# Changing a nanobody's interface, trial by trial

The target is a histone acetyltransferase Rv0428c-like SH3 domain-containing protein from Micrococcaceae.

Target sequence, possibly a single domain: MESDFFDTLPTGRRVVLRYRLPACEVPAGAPRYSDALGSFLGFQGASVRILTRSGEVLVPLASVTLAKEVPEAPARRRPREPYSGA

Starting nanobody, numbered sequentially along the chain: QVQLQESGGGLVQAGGSLTLSCAVSGLTYDLGPEGWFRQAPGKEREFVAAINIFFGITYYTDSVKGRFTISRDNAKNTVFLQMNSLKPEDTAVYYCAAAENVEDGEVYNPGEWDYWGQGTQVTVSS

The predicted pose of the binder on its target:
């Protein structure tokens, strides 16, 4: 179901997805999910590419449990550079 | 930057109720989880509750399950903590927190949260 979502989604759309973390990164029985919020950049193999605020993440489609499109972030201005003058 | 402003703390009798609010402002569209921690004098800050605003998934520490409810008003960018059946051991400074992301297994870890409020005192007398 989540894979059908990405199959028809144009690149550049803002999404949030929830995915299962690999078992080798967590103890048995612990909660094992994370979220990725950002722009859908398309696929890389069997994974989706999401550009988040902290950089691009690559999420295997098989690990995705929930996904949806979200509203675009408002346009933002860069913070002023430290030496921009007055 | 993201700013968090708590309100609603105070003094209440055991068995009573109190609602905490946290107004979230700034570049909030990049935030995922929002939640509450608390710190009693001489103790480490401990997790109370969190909400994943996009999917509505909530988390509670065991000692507050059934008594506390976290919720969010997305139109107001405000997170609420409804505290019922309060006990003296709930006495603490309550902090609102937010992050871009926190893994489920790490929601209880204060080091994974990016933004913090100043705190609001909740005192429960017997």
């Amino acid at each position: 179901m989540e894979s059908d979502f990405f199959d028809t989604l144009p690149t550049g759309r803002r999404v949030v997805l929830r995915y299962r973390l690999p078992a080798c990164e967590v103890p048995a029985g612990a909660p094992r999910y994370s979220d990725a919020l950002g722009s859908f950049l398309g696929f890389q193999g069997a994974s989706v590419r999401i550009l988040t605020r902290s950089g691009e993440v690559l999420v295997p489609l098989a690990s995705v449990t929930l996904a949806k499109e979200v509203p675009e972030a408002p346009a933002r201005r860069r913070p002023r550079e430290p030496y921009s003058g007055a | 930057q993201v700013q968090l402003q708590e309100s609603g703390g105070g003094l209440v009798q055991a068995g009573g109720s109190l609602t905490l609010s946290c107004a979230v402002s700034g570049l909030t569209y990049d935030l995922g989880p929002e939640g509450w921690f608390r710190q009693a004098p001489g103790k480490e800050r401990e997790f109370v509750a969190a909400i994943n605003i996009f999917f509505g998934i909530t988390y509670y520490t065991d000692s507050v399950k059934g008594r506390f409810t976290i919720s969010r008003d997305n139109a107001k960018n405000t997170v609420f903590l409804q505290m019922n059946s309060l006990k003296p051991e709930d006495t603490a400074v309550y902090y609102c927190a937010a992050a871009e992301n926190v893994e489920d297994g790490e929601v209880y870890n204060p080091g994974e949260w990016d933004y913090w409020g100043q705190g609001t005192q909740v005192t429960v007398s017997s």

All structures and effects of sequence changes here are computed predictions, not measurements.

## Trial 1

The nanobody takes three changes: Leu31 to Arg, Phe54 to Met and Ile57 to Leu. Leu31 has no consistent partner, Phe54 rests on target Val16, Leu37 and Val70, and Ile57 lies against target Arg18.

The variant is a poorer predicted binder, so the starting design remains the current lead. No reliable binding position emerges. Flexible methionine may cover the hydrophobic patch less well than a ring, though any of the changes could be responsible.

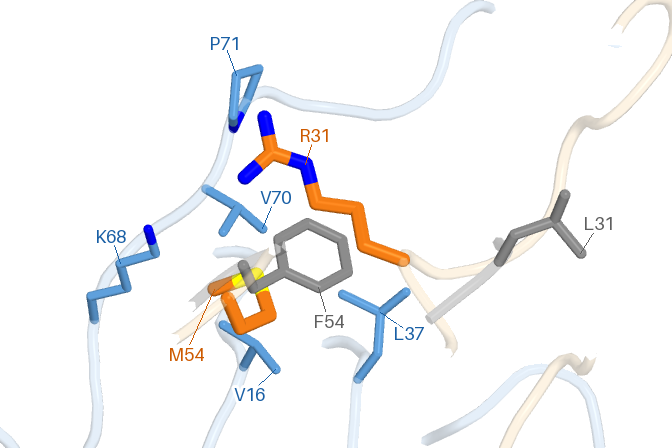
Phe54 to Met and Leu31 to Arg, overlaid on the earlier pose near target Val16, Leu37 and Val70, with old side chains gray, new ones orange and target residues blue. Each close-up shows one of several predicted models, with close polar atoms joined by dashes; the description keeps to bonds found in a majority of the models.

## Trial 2

Tyr59 to Leu, Glu103 to Asp and Tyr115 to Leu come together. Tyr59 hydrogen-bonds to target Arg18, Glu103 leans on target Leu21, and Tyr115 grazes target Arg53.

The set is predicted to be beneficial and becomes the current lead. Neither leucine makes lasting contact, while Asp103 keeps target Leu21 and adds a hydrogen bond to target Ser34. The shorter acid may place its carboxylate better.

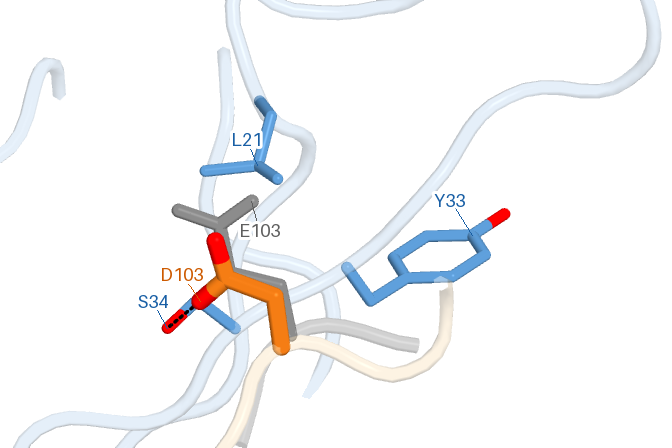
Glu103 to Asp beside target Leu21, Tyr33 and Ser34.

## Trial 3

The changes are Asp30 to Asn, Asp103 to Arg and Asp104 to Gly. Asp30 forms a salt bridge with target Arg14, and Asp103 meets target Leu21 and Ser34. Asp104 pairs with target Arg18 and shares a backbone hydrogen bond with target Tyr33.

This is a far poorer predicted binder, and it cannot be placed confidently on the target. Stripping several acids from loops that face arginines plausibly spoils the charge match.

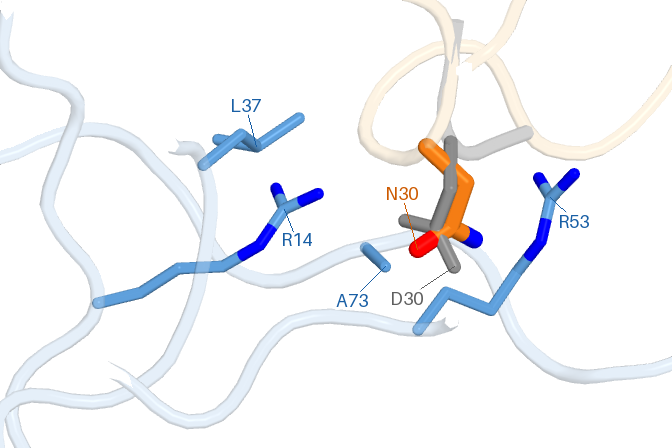
Asp30 to Asn, overlaid on the earlier pose near target Arg14 and Arg53.

## Trial 4

Asp30 to Asn and Asp104 to Gly now accompany Glu106 to Tyr. The aspartates pair with target Arg14 and Arg18 respectively, while Glu106 has no regular contact.

The combination is predicted to be strongly deleterious. Its binding geometry is uncertain, so lost charge pairing is only a possible explanation.

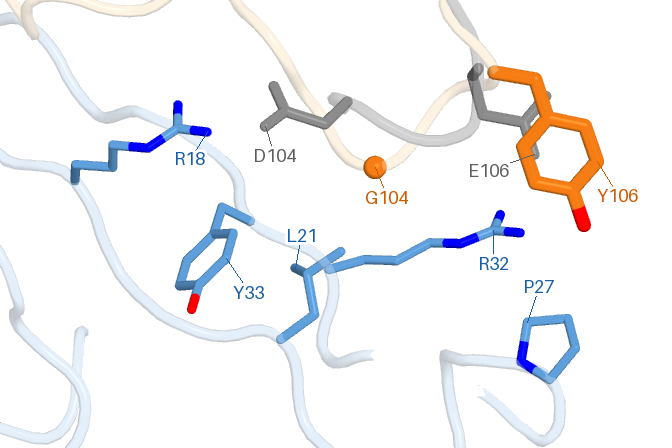
Asp104 to Gly and Glu106 to Tyr, overlaid on the earlier pose near target Arg18, Arg32 and Tyr33.

## Trial 5

This trial combines Tyr29 to Asp, Leu59 to Tyr and Asp104 to Gly. Tyr29 brushes target Ala73 and Pro74, Leu59 has no settled partner, and Asp104 holds target Arg18 and Tyr33.

The result is a much poorer predicted binder with no dependable placement. Gly104 is common to this trial and the previous two, making it the main suspect: glycine cannot form a salt bridge and may loosen the CDR3 loop.

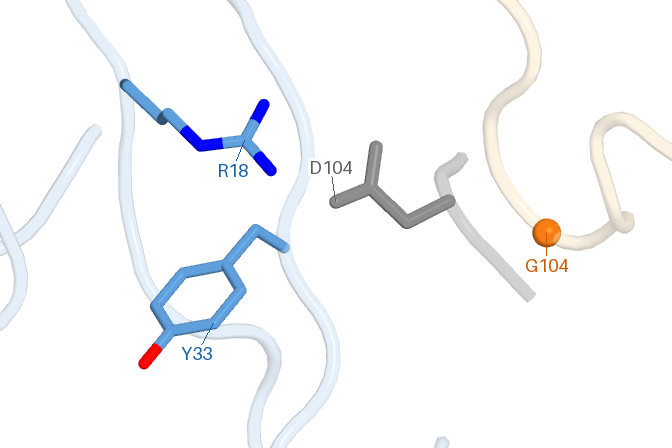
Asp104 to Gly, overlaid on the earlier pose beside target Arg18 and Tyr33.

## Trial 6

Thr28 to Asp joins Phe54 to Tyr and Phe55 to Tyr. Thr28 skims target Ala75. The two CDR2 rings cover a largely hydrophobic target surface that includes Val16, Leu17, Leu37, Leu66 and Val70.

These changes are predicted to be highly deleterious, and no trustworthy complex results. Tyrosine adds only a hydroxyl, but burying that group without a hydrogen-bond partner is costly, which may be the problem here.

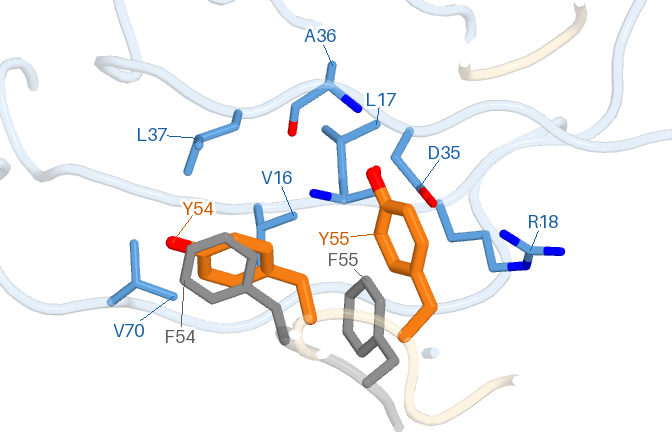
Phe54 to Tyr and Phe55 to Tyr, overlaid on the earlier pose near target Val16, Arg18 and Leu37.

## Trial 7

Next come Tyr29 to Asp, Gly32 to Ile and Asp103 to Arg. Tyr29 lightly touches target Ala73 and Pro74, Gly32 makes no stable contact, and Asp103 meets target Leu21 and Ser34.

The variant is a better predicted binder and becomes the current lead. The nanobody shifts, with Ile32 settling against target Asp35, Ala36 and Leu37. Arg103 forms a salt bridge with target Glu25, Asp30 gains one with target Arg53, and the Asp29 backbone hydrogen-bonds to target Arg14. Both added packing and new charge pairs probably contribute.

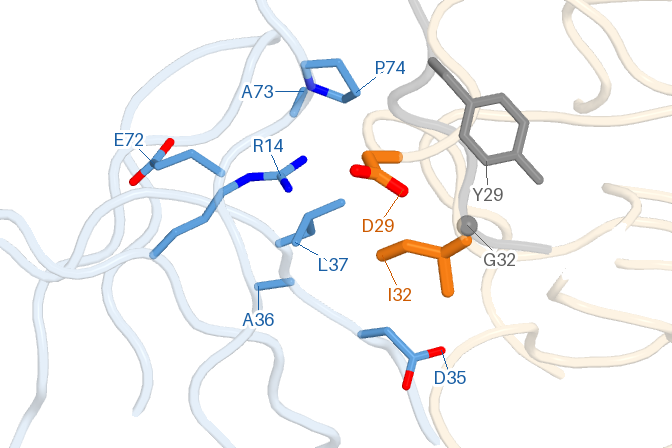
Tyr29 to Asp and Gly32 to Ile near target Arg14, Asp35, Leu37 and Ala73, with the old binder overlaid on the new pose.

## Trial 8

The changes are Asp29 to Tyr, Ile32 to Gly and Arg103 to Glu. Asp29 contacts target Arg14 and Ala73, Ile32 lies along target Asp35 through Leu37, and Arg103 meets target Leu21 and Glu25.

A far poorer predicted binder results, with no clear binding position. Glycine gives up the isoleucine's packing surface, and Glu103 may repel target Glu25.

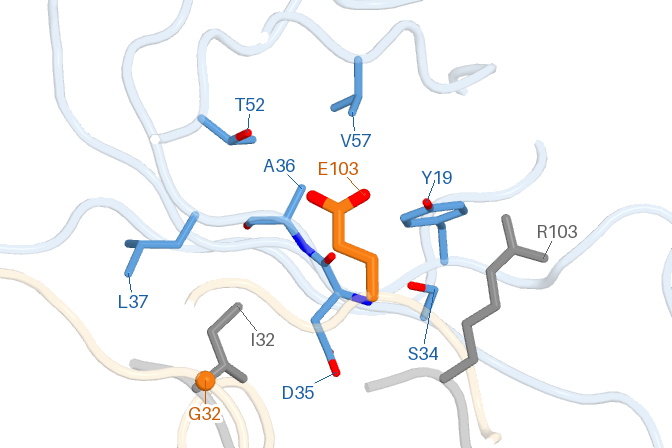
Arg103 to Glu and Ile32 to Gly, overlaid on the earlier pose near target Ser34, Asp35 and Leu37.

## Trial 9

Leu27 to Gln, Leu31 to Tyr and Asn101 to Leu are tried together. Leu27 rests on target Pro74 and Arg76, and Leu31 just reaches target Leu37. Asn101 hydrogen-bonds to target Ser34 and the backbone of target Asp35.

The trio is predicted to be strongly deleterious, leaving the complex ill defined. A leucine side chain cannot make the hydrogen bonds of Asn101, which is one likely cost.

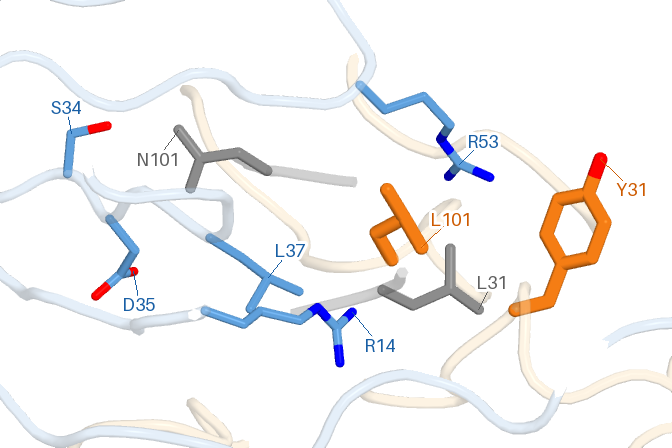
Asn101 to Leu and Leu31 to Tyr, overlaid on the earlier pose near target Ser34, Asp35 and Leu37.

## Trial 10

Asp30 to Trp and Leu31 to Trp arrive with Glu100 to Gln. Asp30 pairs with target Arg53, Leu31 grazes target Leu37, and Glu100 hydrogen-bonds to the target loop from Thr52 to Ser54.

This variant is a much poorer predicted binder and lacks a reliable pose. Adjacent tryptophans may crowd CDR1, and neutral glutamine may suit that target loop less well than a carboxylate.

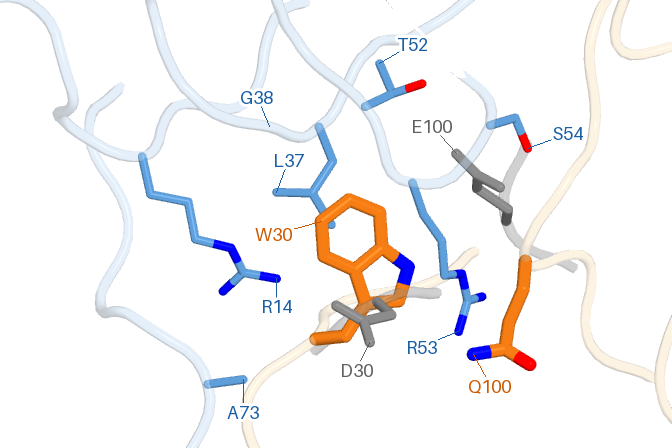
Asp30 to Trp and Glu100 to Gln, overlaid on the earlier pose near target Thr52, Arg53 and Ser54.

## Trial 11

Here the changes are Leu27 to Trp, Glu100 to Gln and Asn101 to Ser. Leu27 touches target Pro74 and Arg76, Glu100 engages target Thr52 through Ser54, and Asn101 bonds to target Ser34 and Asp35.

Together they are predicted to be highly deleterious. Trp27 lies against target Arg78 instead, Gln100 keeps only hydrogen bonding to target Ser54, and Ser101 scarcely reaches the asparagine's partners. The thinner polar network probably explains much of the decline.

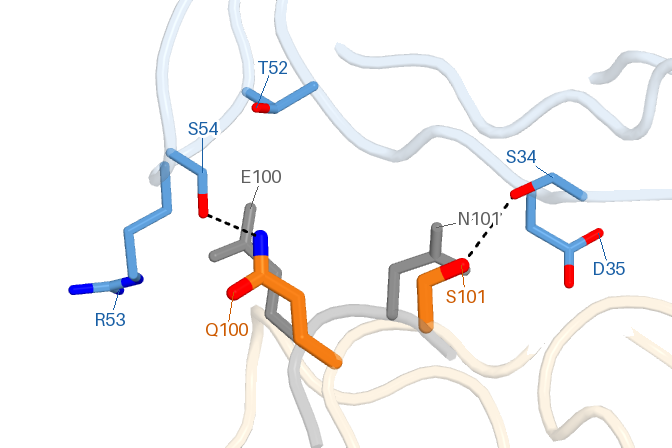
Glu100 to Gln and Asn101 to Ser beside target Ser34, Asp35 and Ser54.

## Trial 12

Asp30 to Asn, Pro33 to Asn and Leu59 to Tyr follow. Asp30 forms a salt bridge with target Arg53, while Pro33 and Leu59 have no consistent partners.

The set is predicted to be beneficial, and the current lead takes all three changes. Tyr59 regains its hydrogen bond to target Arg18, Asn30 touches target Arg53 without the salt bridge, and Asn33 makes no lasting contact. Leu27 and Glu100 lose some packing. The restored bond may outweigh these losses, or removing proline may relax CDR1.

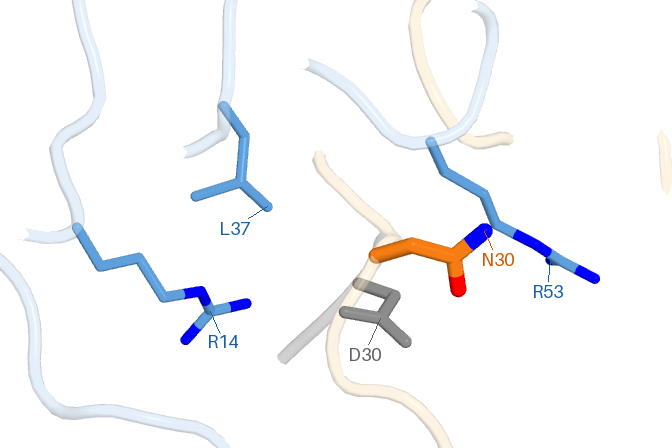
Asp30 to Asn beside target Arg14, Leu37 and Arg53.

## Trial 13

This trial makes Asp29 to Tyr, Phe54 to Asn and Phe55 to Leu. Asp29 contacts target Arg14 and Ala73, and the phenylalanines cover the patch around target Val16.

The outcome is a far poorer predicted binder. Tyr29 keeps the backbone bond to target Arg14, but Asn54 loses target Leu37 and Val70, and Leu55 loses target Leu17, Arg18 and Lys68. Glu100 also lets go of target Ser54. The smaller side chains apparently leave the patch underfilled.

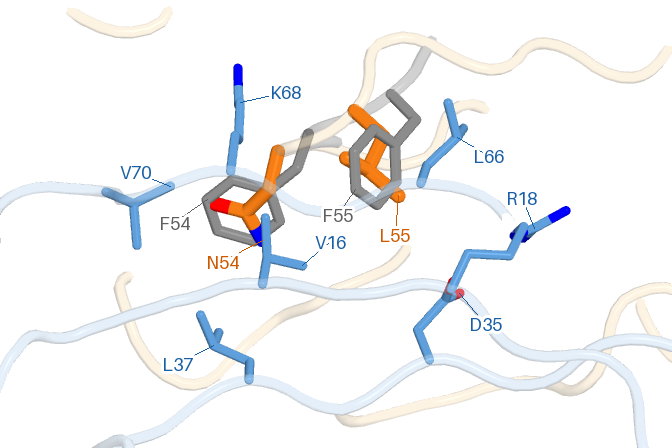
Phe54 to Asn and Phe55 to Leu near target Val16, Leu37, Leu66 and Val70.

## Trial 14

Asp29 to Glu is combined with Ile32 to Asn and Tyr59 to Asp. Asp29 meets target Arg14 and Ala73, Ile32 covers target Asp35 through Leu37, and Tyr59 bonds to target Arg18.

The effect is predicted to be strongly deleterious. Glu29 preserves the old contacts, Asn32 trades packing for a hydrogen bond to target Asp35, and Asp59 disengages. Links to target Ser54 and Glu25 also disappear. The new polar bond seems too little to repay these losses.

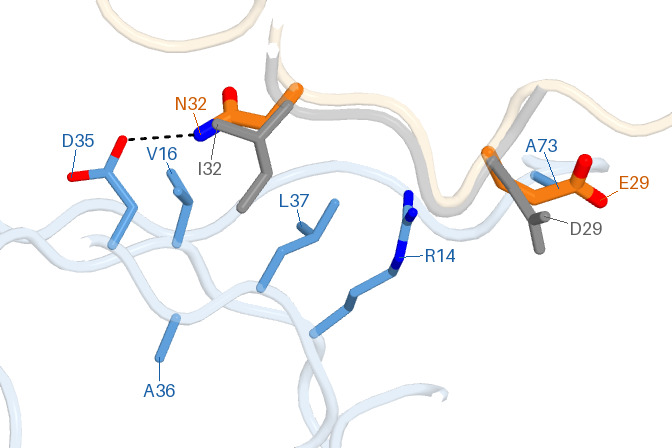
Asp29 to Glu and Ile32 to Asn near target Arg14, Asp35, Leu37 and Ala73.

## Trial 15

The changes are Asp29 to His, Asn101 to Tyr and Arg103 to Val. Asp29 contacts target Arg14 and Ala73, Asn101 bonds to target Ser34 and Asp35, and Arg103 reaches target Leu21 and Glu25.

This is a much poorer predicted binder. His29 adds contact with target Pro74, but Tyr101 abandons the asparagine's bonds to rest on target Ser54, which Glu100 releases. Val103 offers only a backbone bond to target Ser34. Bulk at position 101 and the missing salt bridge are both plausible causes.

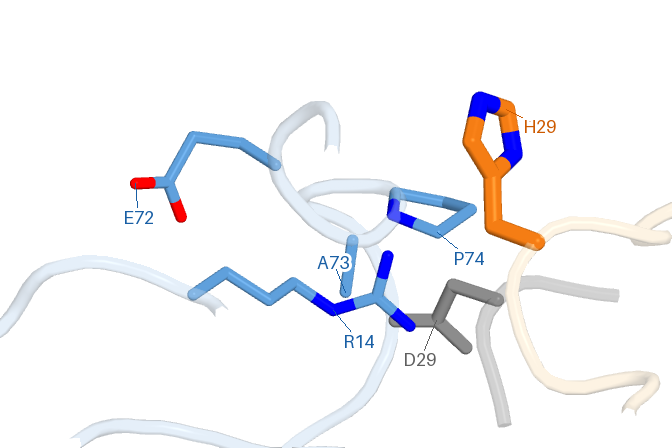
Asp29 to His beside target Arg14, Ala73 and Pro74.

## Trial 16

Leu31 to Phe accompanies Arg103 to Asp and Asp104 to Gly. Leu31 brushes target Leu37, Arg103 pairs with target Glu25, and Asp104 engages target Arg18, Arg32 and Tyr33.

The combination is predicted to be deleterious. Phe31 makes only glancing contact, and Gly104 retains just the backbone bond to target Tyr33. Asp103 and Glu106 both pair with target Arg32, perhaps partly offsetting the salt bridges lost at target Arg18 and Glu25.

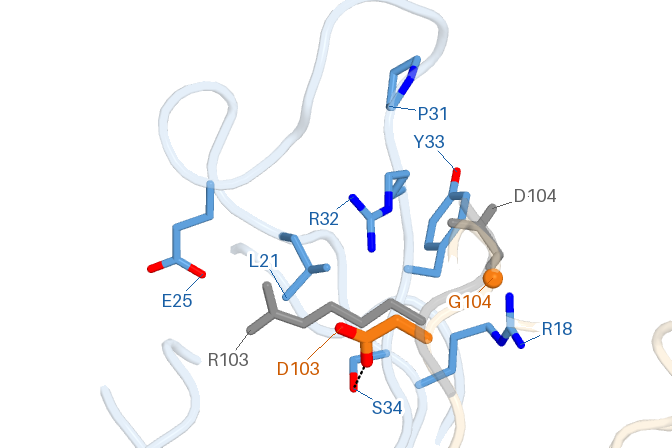
Arg103 to Asp and Asp104 to Gly near target Arg18, Glu25, Arg32 and Tyr33.

## Trial 17

Ile32 to Asn comes with Arg103 to Ser and Asp104 to Ser. Ile32 lies along target Asp35 through Leu37, while Arg103 and Asp104 pair with target Glu25 and Arg18 respectively.

The variant is a poorer predicted binder. Asn32 hydrogen-bonds to target Asp35, Ser103 touches target Ser34, and Ser104 preserves the bonds to target Tyr33. Serine supplies neither salt bridge, which probably adds to the cost of losing the isoleucine's packing.

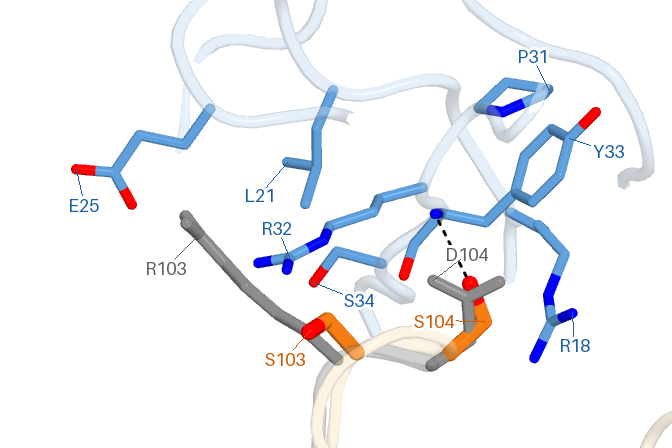
Arg103 to Ser and Asp104 to Ser near target Arg18, Glu25, Tyr33 and Ser34.

## What this target wants from a binder

The best design comes from trial 12. It is a far better predicted binder than the start, although confidence in its modelled interface is only moderate. It carries Tyr29 to Asp, Asp30 to Asn, Gly32 to Ile, Pro33 to Asn, Glu103 to Arg and Tyr115 to Leu.

Final sequence: QVQLQESGGGLVQAGGSLTLSCAVSGLTDNLINEGWFRQAPGKEREFVAAINIFFGITYYTDSVKGRFTISRDNAKNTVFLQMNSLKPEDTAVYYCAAAENVRDGEVYNPGEWDLWGQGTQVTVSS

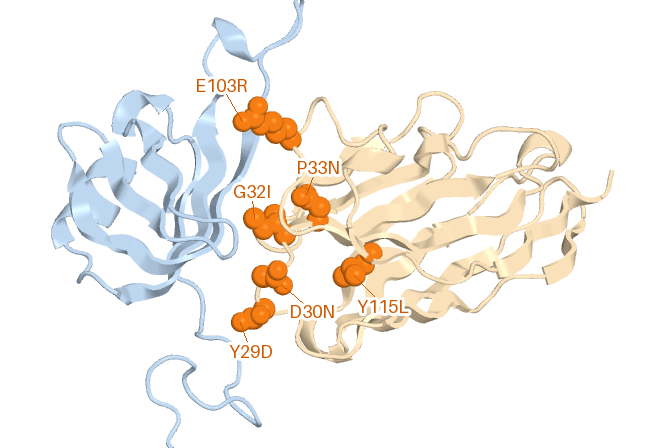
The whole final complex, with the target pale blue, the binder pale orange and side chains that differ from the start as orange spheres.

Because changes came in groups, preferences at single positions are inferences. For packing, the predictions favor binder Phe54 and Phe55 over the patch around target Val16, with hydrophobic Ile32 against the target strand from Asp35 to Leu37.

In CDR3, they favor closely matched polar side chains: acidic Glu100 at target Ser54, the Asn101 amide at target Ser34 and Asp35, and acidic Asp104 at target Arg18, which binder Tyr59 also reaches. Long, basic Arg103 suits target Glu25 in the final pose, though aspartate served there in an earlier lead. Binder position 29 keeps its backbone bond with varied side chains, and position 30 need not be charged.

The predictions disfavor designs that shrink or hydroxylate the phenylalanines, swap Ile32 for glycine or asparagine, replace Asn101, or remove the charge from Glu100 or Asp104.